# Shaping a minibinder against TlpA

A tryptophan sits in a loop of TlpA, a thiol:disulfide interchange protein from Pseudomonadota, with acidic, basic and greasy side chains nearby. This patch is the target for a 66-residue helical minibinder. All structures and outcomes here are computed, and none has been checked by experiment.

The target sequence: MAFAKTPGEVAVGAVLPDATMTGLTVPYRKLSDFRGKPLIINVWASWCGPCRAEMGSLERLSRLKGASQFTLIGISTDDHPEAALVFVQRTGTSFGHFIDQRLVLENMLGADRLPLTVLVDAQGRVVDKIVGAREWDSPESLKLIGKAFRIRL

The starting binder: MDLQEILALKRMYEILSEYGLEGQLEQKMEEFRKFVKENKGKMSPEDIREKFLWLLRREIYREYVQ

The two are predicted to dock like this:
Amino acid sequence: MAFAKTPGEVAVGAVLPDATMTGLTVPYRKLSDFRGKPLIINVWASWCGPCRAEMGSLERLSRLKGASQFTLIGISTDDHPEAALVFVQRTGTSFGHFIDQRLVLENMLGADRLPLTVLVDAQGRVVDKIVGAREWDSPESLKLIGKAFRIRL
Amino acid sequence: MDLQEILALKRMYEILSEYGLEGQLEQKMEEFRKFVKENKGKMSPEDIREKFLWLLRREIYREYVQ
């Protein structure tokens, strides 16, 4: 049974508290701004090889016709915005990215190992956490997301 | 001292100084050198430095921001 792995981590089944997210490629937002629609949060860092390896599939996922049914965001855990911006540029992702320089979101989401992808429903409840790189546009991943959000992809 | 050690030293001093922990600098540099040995050939030198600094920030921020 996977409970919180870090102090202050929100467990699967619990509602994410509101938090401010500093923008990296987009203006700042609050987590509560995303309620009303399923949310996929990808937590990464510029030094993380597996994070880099999966970004192409996240971009392909974001471009699927059915992707309008959820929001996809990235959260960098980098200390330096410059390194995070280079990573985004080199991986070519078009979805919005935020930066968590003080590791507040990292702690809340339990991103002890990267990459971490967190599936959050329209009410702000954590539905699933997936550790490690994945082909996010694969049939298996689409089935996972579709089931979690109760949507057709 | 190579470039990665110089950059790590400078950044570690900044991080440690923010919390009055400058006295730990020598110990953290020793830890960095061990970490470099453990990861050489597996990651680029820049990624090794950045990962170490990420781990250091987690350690400090959990202890002193909490």

At the outset, the binder's third helix lays Asp47, Glu50, Lys51 and Trp54 against that tryptophan, the target's Trp47. Binder Arg11, in the first helix, and Arg57 form salt bridges with target Asp79, while binder Arg58 pairs with target Glu106. Each mutant is compared with the parent, meaning the best design so far.

1. What do two new aromatic rings do? M43F replaces a binder loop methionine that grazes target Trp47, and R58Y replaces the third-helix arginine paired with target Glu106. The pair is predicted to destabilize the complex severely, and no reliable binding pose emerges. Tyrosine cannot form the salt bridge, which may matter, but either substitution could be responsible.

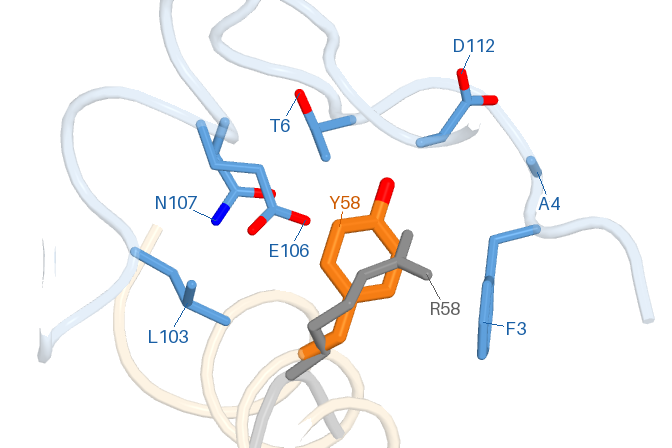
R58Y near target Leu103, Glu106, Asn107 and Asp112, with the old side chain gray, the new one orange and target residues blue. Dashes in these pictures mark polar contacts in a single prediction; the text follows the consensus of the predictions, so the two can differ.

2. How do two conservative swaps in the third helix fare? L53I changes a leucine with no lasting target contact. R57K changes an arginine that pairs with target Asp79, hydrogen-bonds to the Gln101 backbone and rests on Leu103. The predicted effect is positive, and this mutant becomes the parent. Lys57 keeps both polar links but leaves Leu103, and binder Ile53, Lys57 and Arg11 all now pack against Asp79. A snugger fit around that aspartate may explain the gain, though neither substitution can claim it alone.

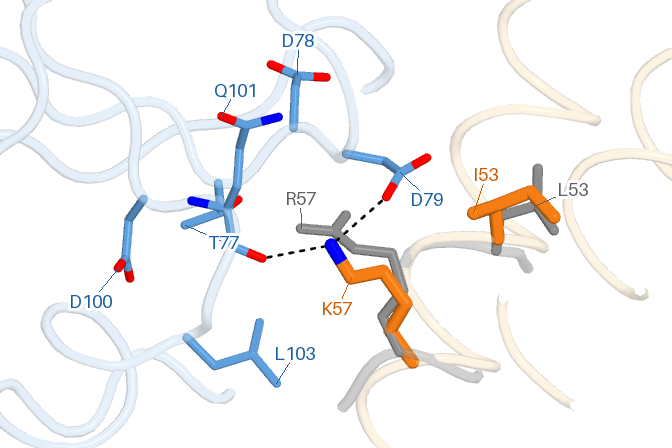
R57K and L53I beside target Thr77, Asp78, Asp79, Gln101 and Leu103.

3. Does a hydrophobic side chain suit the spot beside target Trp47? K51I puts isoleucine in place of a third-helix lysine that lies against the ring. It is predicted to be highly damaging. Ile51 still touches Trp47, and binder Trp54 and Lys57 even gain contact with target Leu103, so the contacts do not explain the drop. Perhaps lysine's flexible chain and water-friendly tip fit here better.

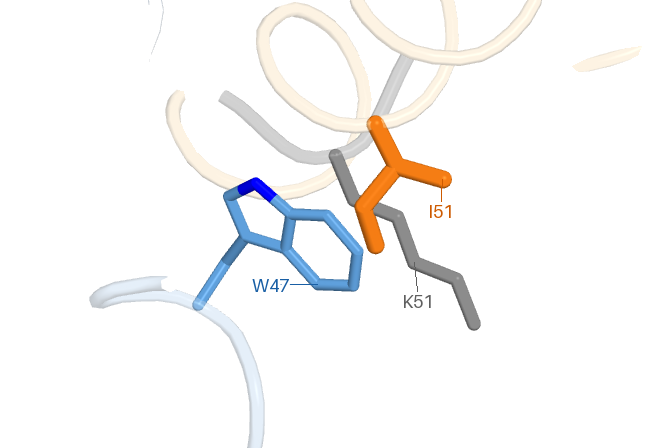
K51I next to target Trp47.

4. What follows from removing two charges? R11Q alters the first-helix arginine paired with target Asp79, and E46F alters a third-helix glutamate that brushes target Ala83. The predicted effect is strongly negative. Neither new residue holds a contact with the target, and binder Ile53 slips off Asp79. The missing salt bridge is a plausible cause, although Phe46 may contribute.

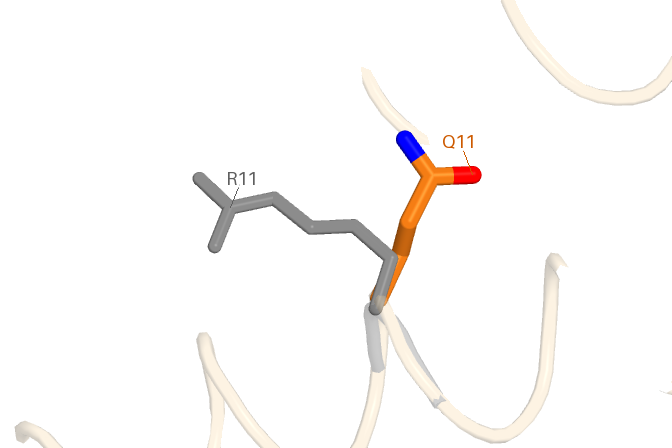
R11Q, with the old binder laid onto the new pose and no target residue close enough to draw.

5. Can leucine stand in for a tyrosine late in the third helix? Y61L replaces a ring that rests on target Pro7 and Leu103. The substitution is predicted to destabilize the complex greatly. Leu61 keeps Leu103 and meets Asn107, but loses Pro7. Tyrosine's reach, flat face or hydroxyl may offer something a small aliphatic group cannot.

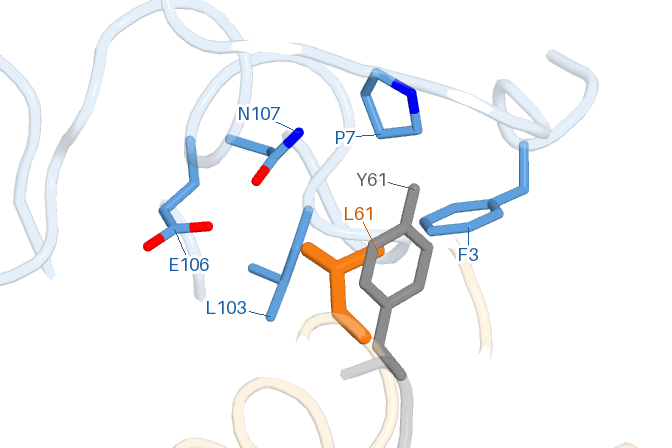
Y61L among target Pro7, Leu103, Glu106 and Asn107.

6. What happens when two of the binder's aromatics change? Y19E affects a first-helix tyrosine with no regular target partner. W54F affects the third-helix tryptophan that packs against target Trp47, Thr77 and Leu114 and hydrogen-bonds to Thr77. Together they are predicted to be very damaging, leaving no trustworthy model of the complex. Phenylalanine lacks a hydrogen-bonding ring nitrogen, a possible reason, but the new charge at 19 clouds the reading.

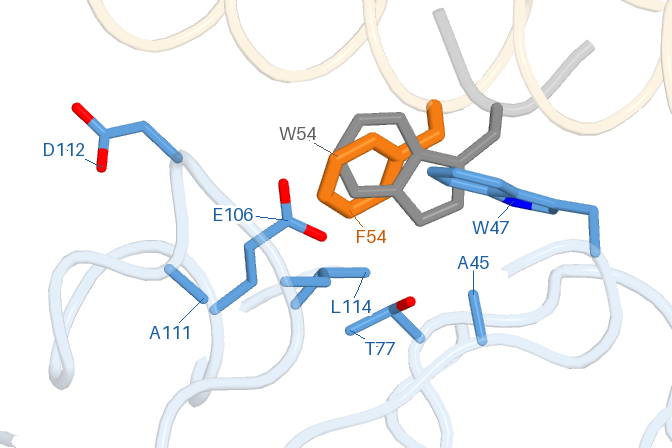
W54F near target Trp47, Thr77, Glu106 and Leu114.

7. How much do two third-helix lysines matter? K51E reverses the charge beside target Trp47, while K57L replaces the lysine that links to target Asp79 and the Gln101 backbone. The predicted effect is sharply negative, and the binder finds no dependable placement. Leucine can make neither polar link, and Glu51 adds negative charge facing an acid-rich site, so both are suspects.

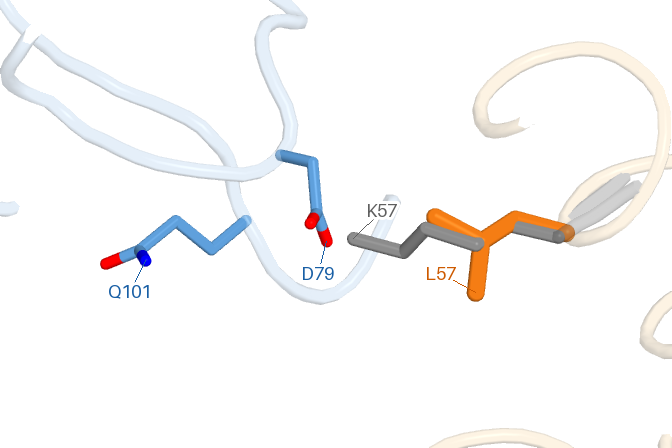
K57L near target Asp79 and Gln101, with the mutant laid onto the parent's pose.

8. Does the length of a first-helix acid matter? E18D shortens a glutamate that only skims target Arg102. It is predicted to be tolerated, with essentially no change, and the parent stays. Asp18 has no persistent contact, and there was probably little to lose in this parent.

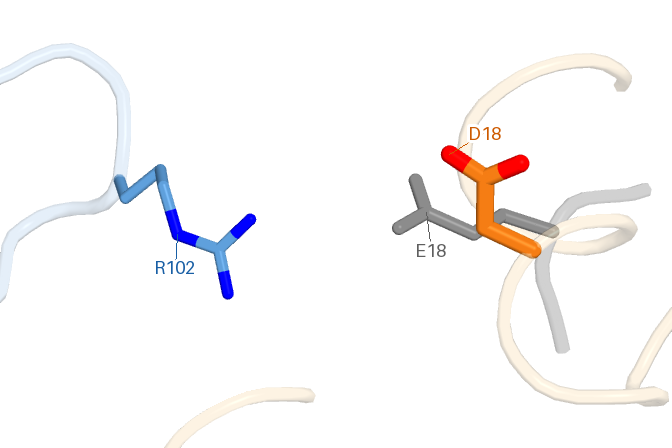
E18D near target Arg102.

9. What does histidine do at the center of the interface? W54H replaces the tryptophan that touches target Trp47, Thr77 and Leu114 and hydrogen-bonds to Thr77. The substitution is predicted to stabilize the complex and is carried forward. His54 packs against Trp47 and Leu103 and hydrogen-bonds to Glu106. Binder Glu50 and Arg58 also gain hydrogen bonds, to the backbones of target Asp79 and Ala111 respectively. A compact polar ring may let the helix settle better while satisfying the nearby acid.

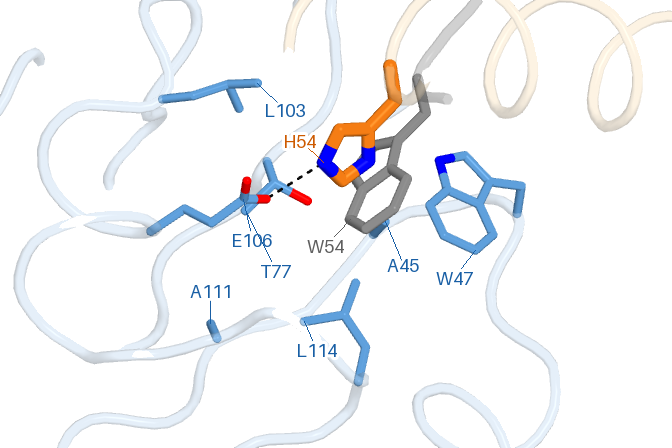
W54H among target Trp47, Thr77, Leu103, Glu106 and Leu114.

10. Is valine a match for position 50 in the third helix? E50V removes a glutamate that hydrogen-bonds to target His80 and the Asp79 backbone and touches Ala83, but lies close to the like charge of Asp78. The predicted effect is negative. Val50 packs against target Trp47 instead. Binder His54 gains a hydrogen bond to that tryptophan, and binder Arg62 trades target Pro7 for a salt bridge with Asp112. Valine, short and poorly suited to helices, may give too little in return for the lost bonds.

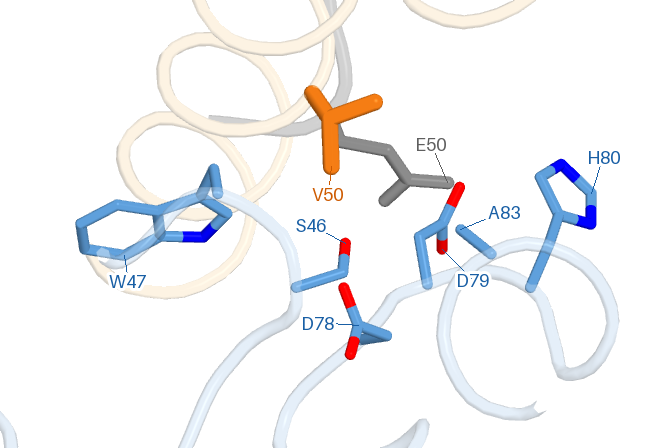
E50V near target Trp47, Asp78, Asp79, His80 and Ala83.

11. What if the end of the third helix becomes less polar? Y61F takes the hydroxyl from a tyrosine now only lightly touching target Arg102 and Leu103, and R62M replaces an arginine resting on target Pro7. This mutant is predicted to destabilize the complex badly, with no credible docked arrangement. Such modest parent contacts do not account for so large a loss, and the two effects cannot be separated.

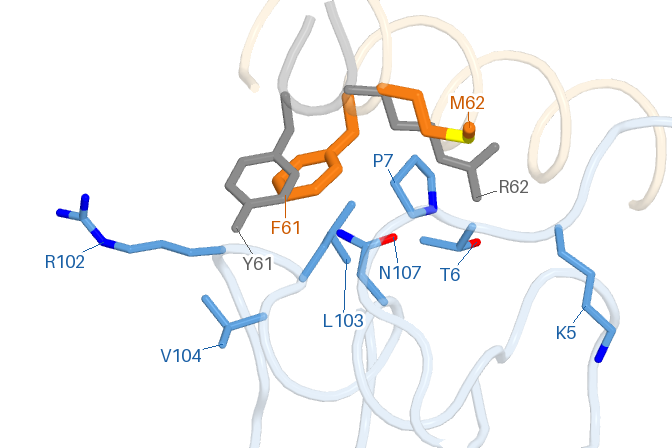
Y61F and R62M near target Thr6, Pro7, Arg102, Leu103 and Asn107.

12. Can aromatic rings take over from two salt bridges? E18Y replaces a glutamate that now pairs with target Arg102. R58F replaces the arginine that pairs with target Glu106, packs against Asp112 and hydrogen-bonds to the Ala111 and Asp112 backbones. The combination is predicted to be severely damaging, and the pose becomes uncertain. Phenylalanine offers nothing polar to that cluster of oxygens, though the change at 18 may share the blame.

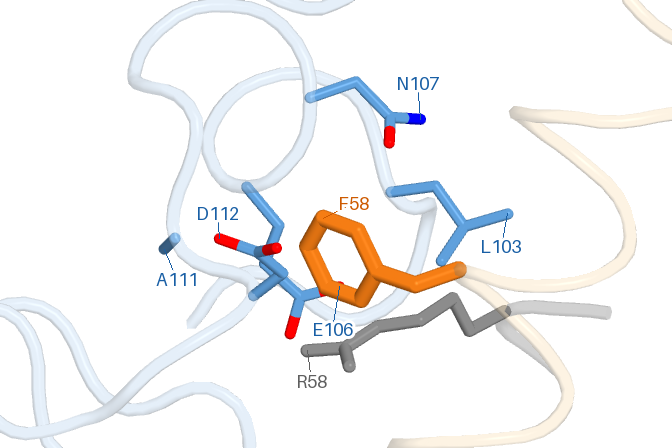
R58F near target Glu106, Ala111 and Asp112.

13. How do histidine and glycine fare at the two lysine positions? K51H changes the residue lying on target Trp47, and K57G deletes the side chain that engages target Asp79 and Gln101. The predicted effect is heavily negative, with no convincing bound structure. Glycine gives up the salt bridge and tends to loosen helices, but the histidine's part is unknown.

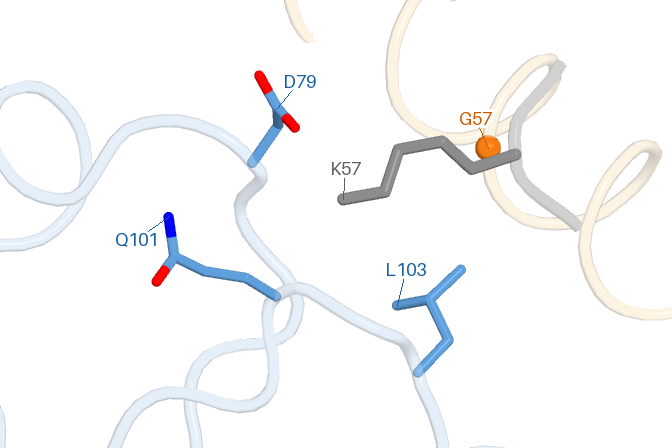
K57G near target Asp79, Gln101 and Leu103.

14. What about methionine at position 50? E50M replaces the glutamate that sits near target Asp78 and contacts Asp79, His80 and Ala83. It is predicted to be advantageous, and the mutant becomes the new parent. Met50 packs against target Trp47. Valine also removed the charge and touched that ring, so the difference probably lies in methionine's length, flexibility and comfort in a helix.

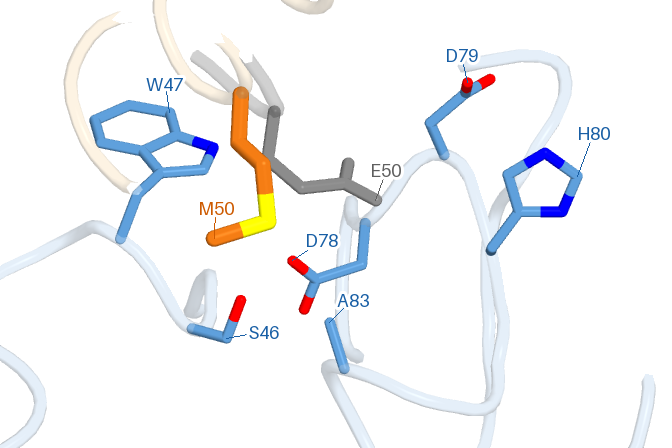
E50M near target Trp47, Asp78, Asp79, His80 and Ala83.

15. Can tyrosine serve at position 11? R11Y replaces the first-helix arginine paired with target Asp79. The substitution is predicted to destabilize the complex substantially. Tyr11 merely grazes target His80, and three other links vanish: binder Tyr19 to target Arg102, binder Ile53 to target Asp79, and binder Arg62 to target Glu106. As the glutamine mutant hinted, this salt bridge seems to help position the whole binder.

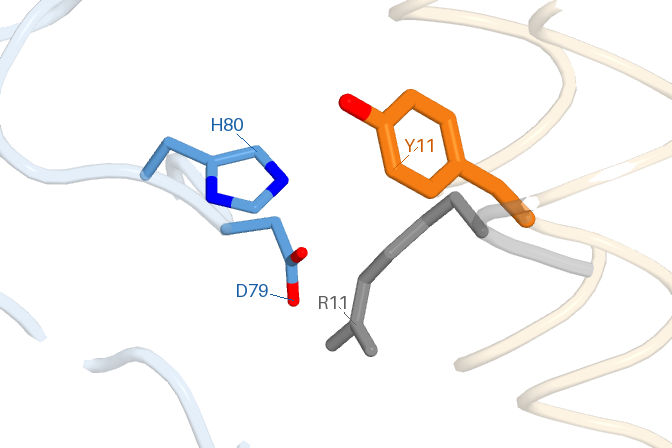
R11Y beside target Asp79 and His80.

16. Do charges outside the contact surface count? D2T, in the binder's opening loop, and E63K, in its third helix, change residues with no sustained target contact. The predicted effect is neutral, and the parent is kept. Neither replacement engages the target, which probably explains the indifference.

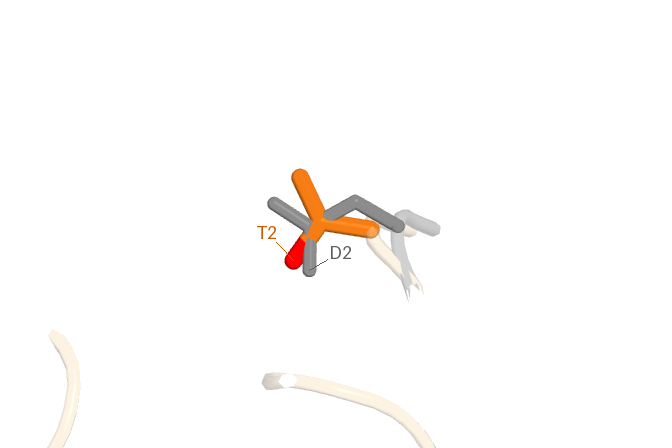
D2T, with no target residue near enough to be shown.

17. What does the binder's C-terminal residue contribute? Q66R replaces a glutamine that hydrogen-bonds to the backbones of target Arg102 and Leu103 and touches Asn107. It is predicted to be tolerated, about level with the parent, which stays. Arg66 holds none of those contacts, and binder Arg62 loses its salt bridge to target Glu106. These links at the tail appear to add little.

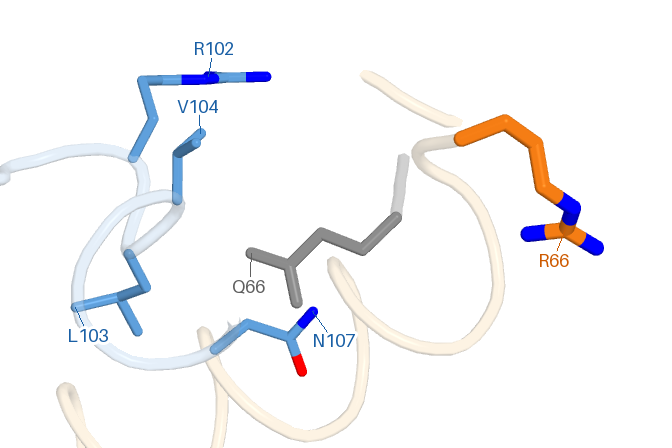
Q66R near target Arg102, Leu103, Val104 and Asn107.

18. How does tyrosine at 58 fare alongside alanine at 18? E18A removes the binder's salt bridge to target Arg102, and R58Y replaces the arginine that engages target Glu106, Ala111 and Asp112. The pair is predicted to be extremely damaging, and no well-defined pose results. Three mutants with an aromatic at 58 have now behaved this way, which implicates the lost arginine, although each carries a second substitution.

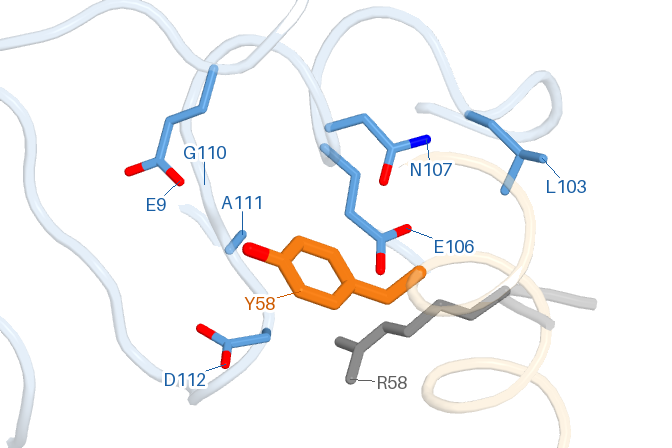
R58Y near target Glu106, Asn107, Ala111 and Asp112.

19. Does leucine behave differently from isoleucine at 51? K51L again replaces the lysine lying against target Trp47. The predicted effect is negative, though milder than isoleucine's in an earlier parent. Leu51 keeps the ring contact, while binder Arg62 loses its salt bridge to target Glu106, a loss tolerated with Q66R. The contacts again fall short of an explanation, but lysine's charge or slender shape may matter.

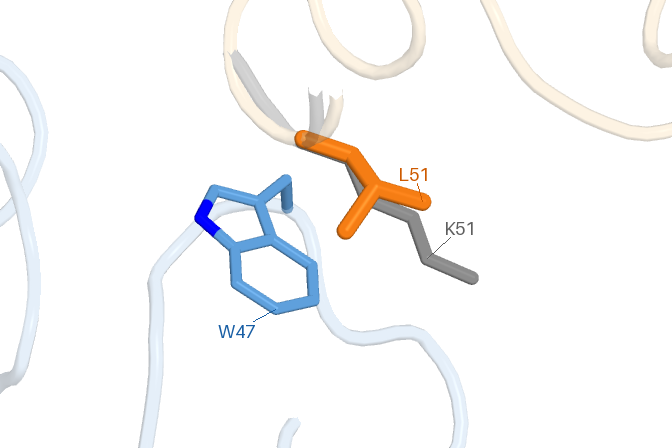
K51L next to target Trp47.

The best design overall is mutant 14, which carries E50M, L53I, W54H and R57K. Its modelled interface is confident, and it is predicted to stabilize the complex far more than the starting binder does.

Its sequence: MDLQEILALKRMYEILSEYGLEGQLEQKMEEFRKFVKENKGKMSPEDIRMKFIHLLKREIYREYVQ

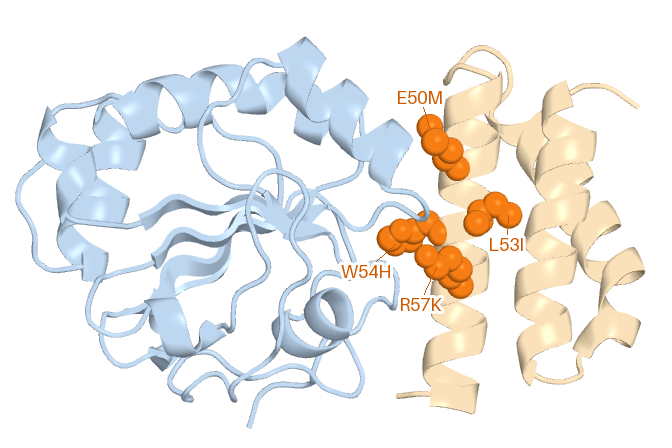
The final complex, with the target pale blue, the binder pale orange and the side chains that differ from the start as orange spheres.

So what does TlpA want from a binder? The predictions favor positive side chains facing its acids: binder Arg11 and Lys57 at target Asp79, with binder Ile53 packed alongside, and binder Arg58 at target Glu106 and the Ala111–Asp112 backbone. The evidence is most direct for Arg11, since 53, 57 and 58 change only in double mutants.

Around target Trp47, the predictions favor a long, flexible hydrophobic residue at binder position 50, lysine at 51, and a small polar ring at 54 that can also reach target Glu106. Against target Arg102 and Leu103, they favor keeping the binder's Tyr61. Binder positions 2, 63 and 66 look more forgiving.

The changes to avoid, by these predictions, are valine at 50, branched hydrophobics at 51, leucine at 61, and uncharged replacements for the basic residues at 11, 57 and 58.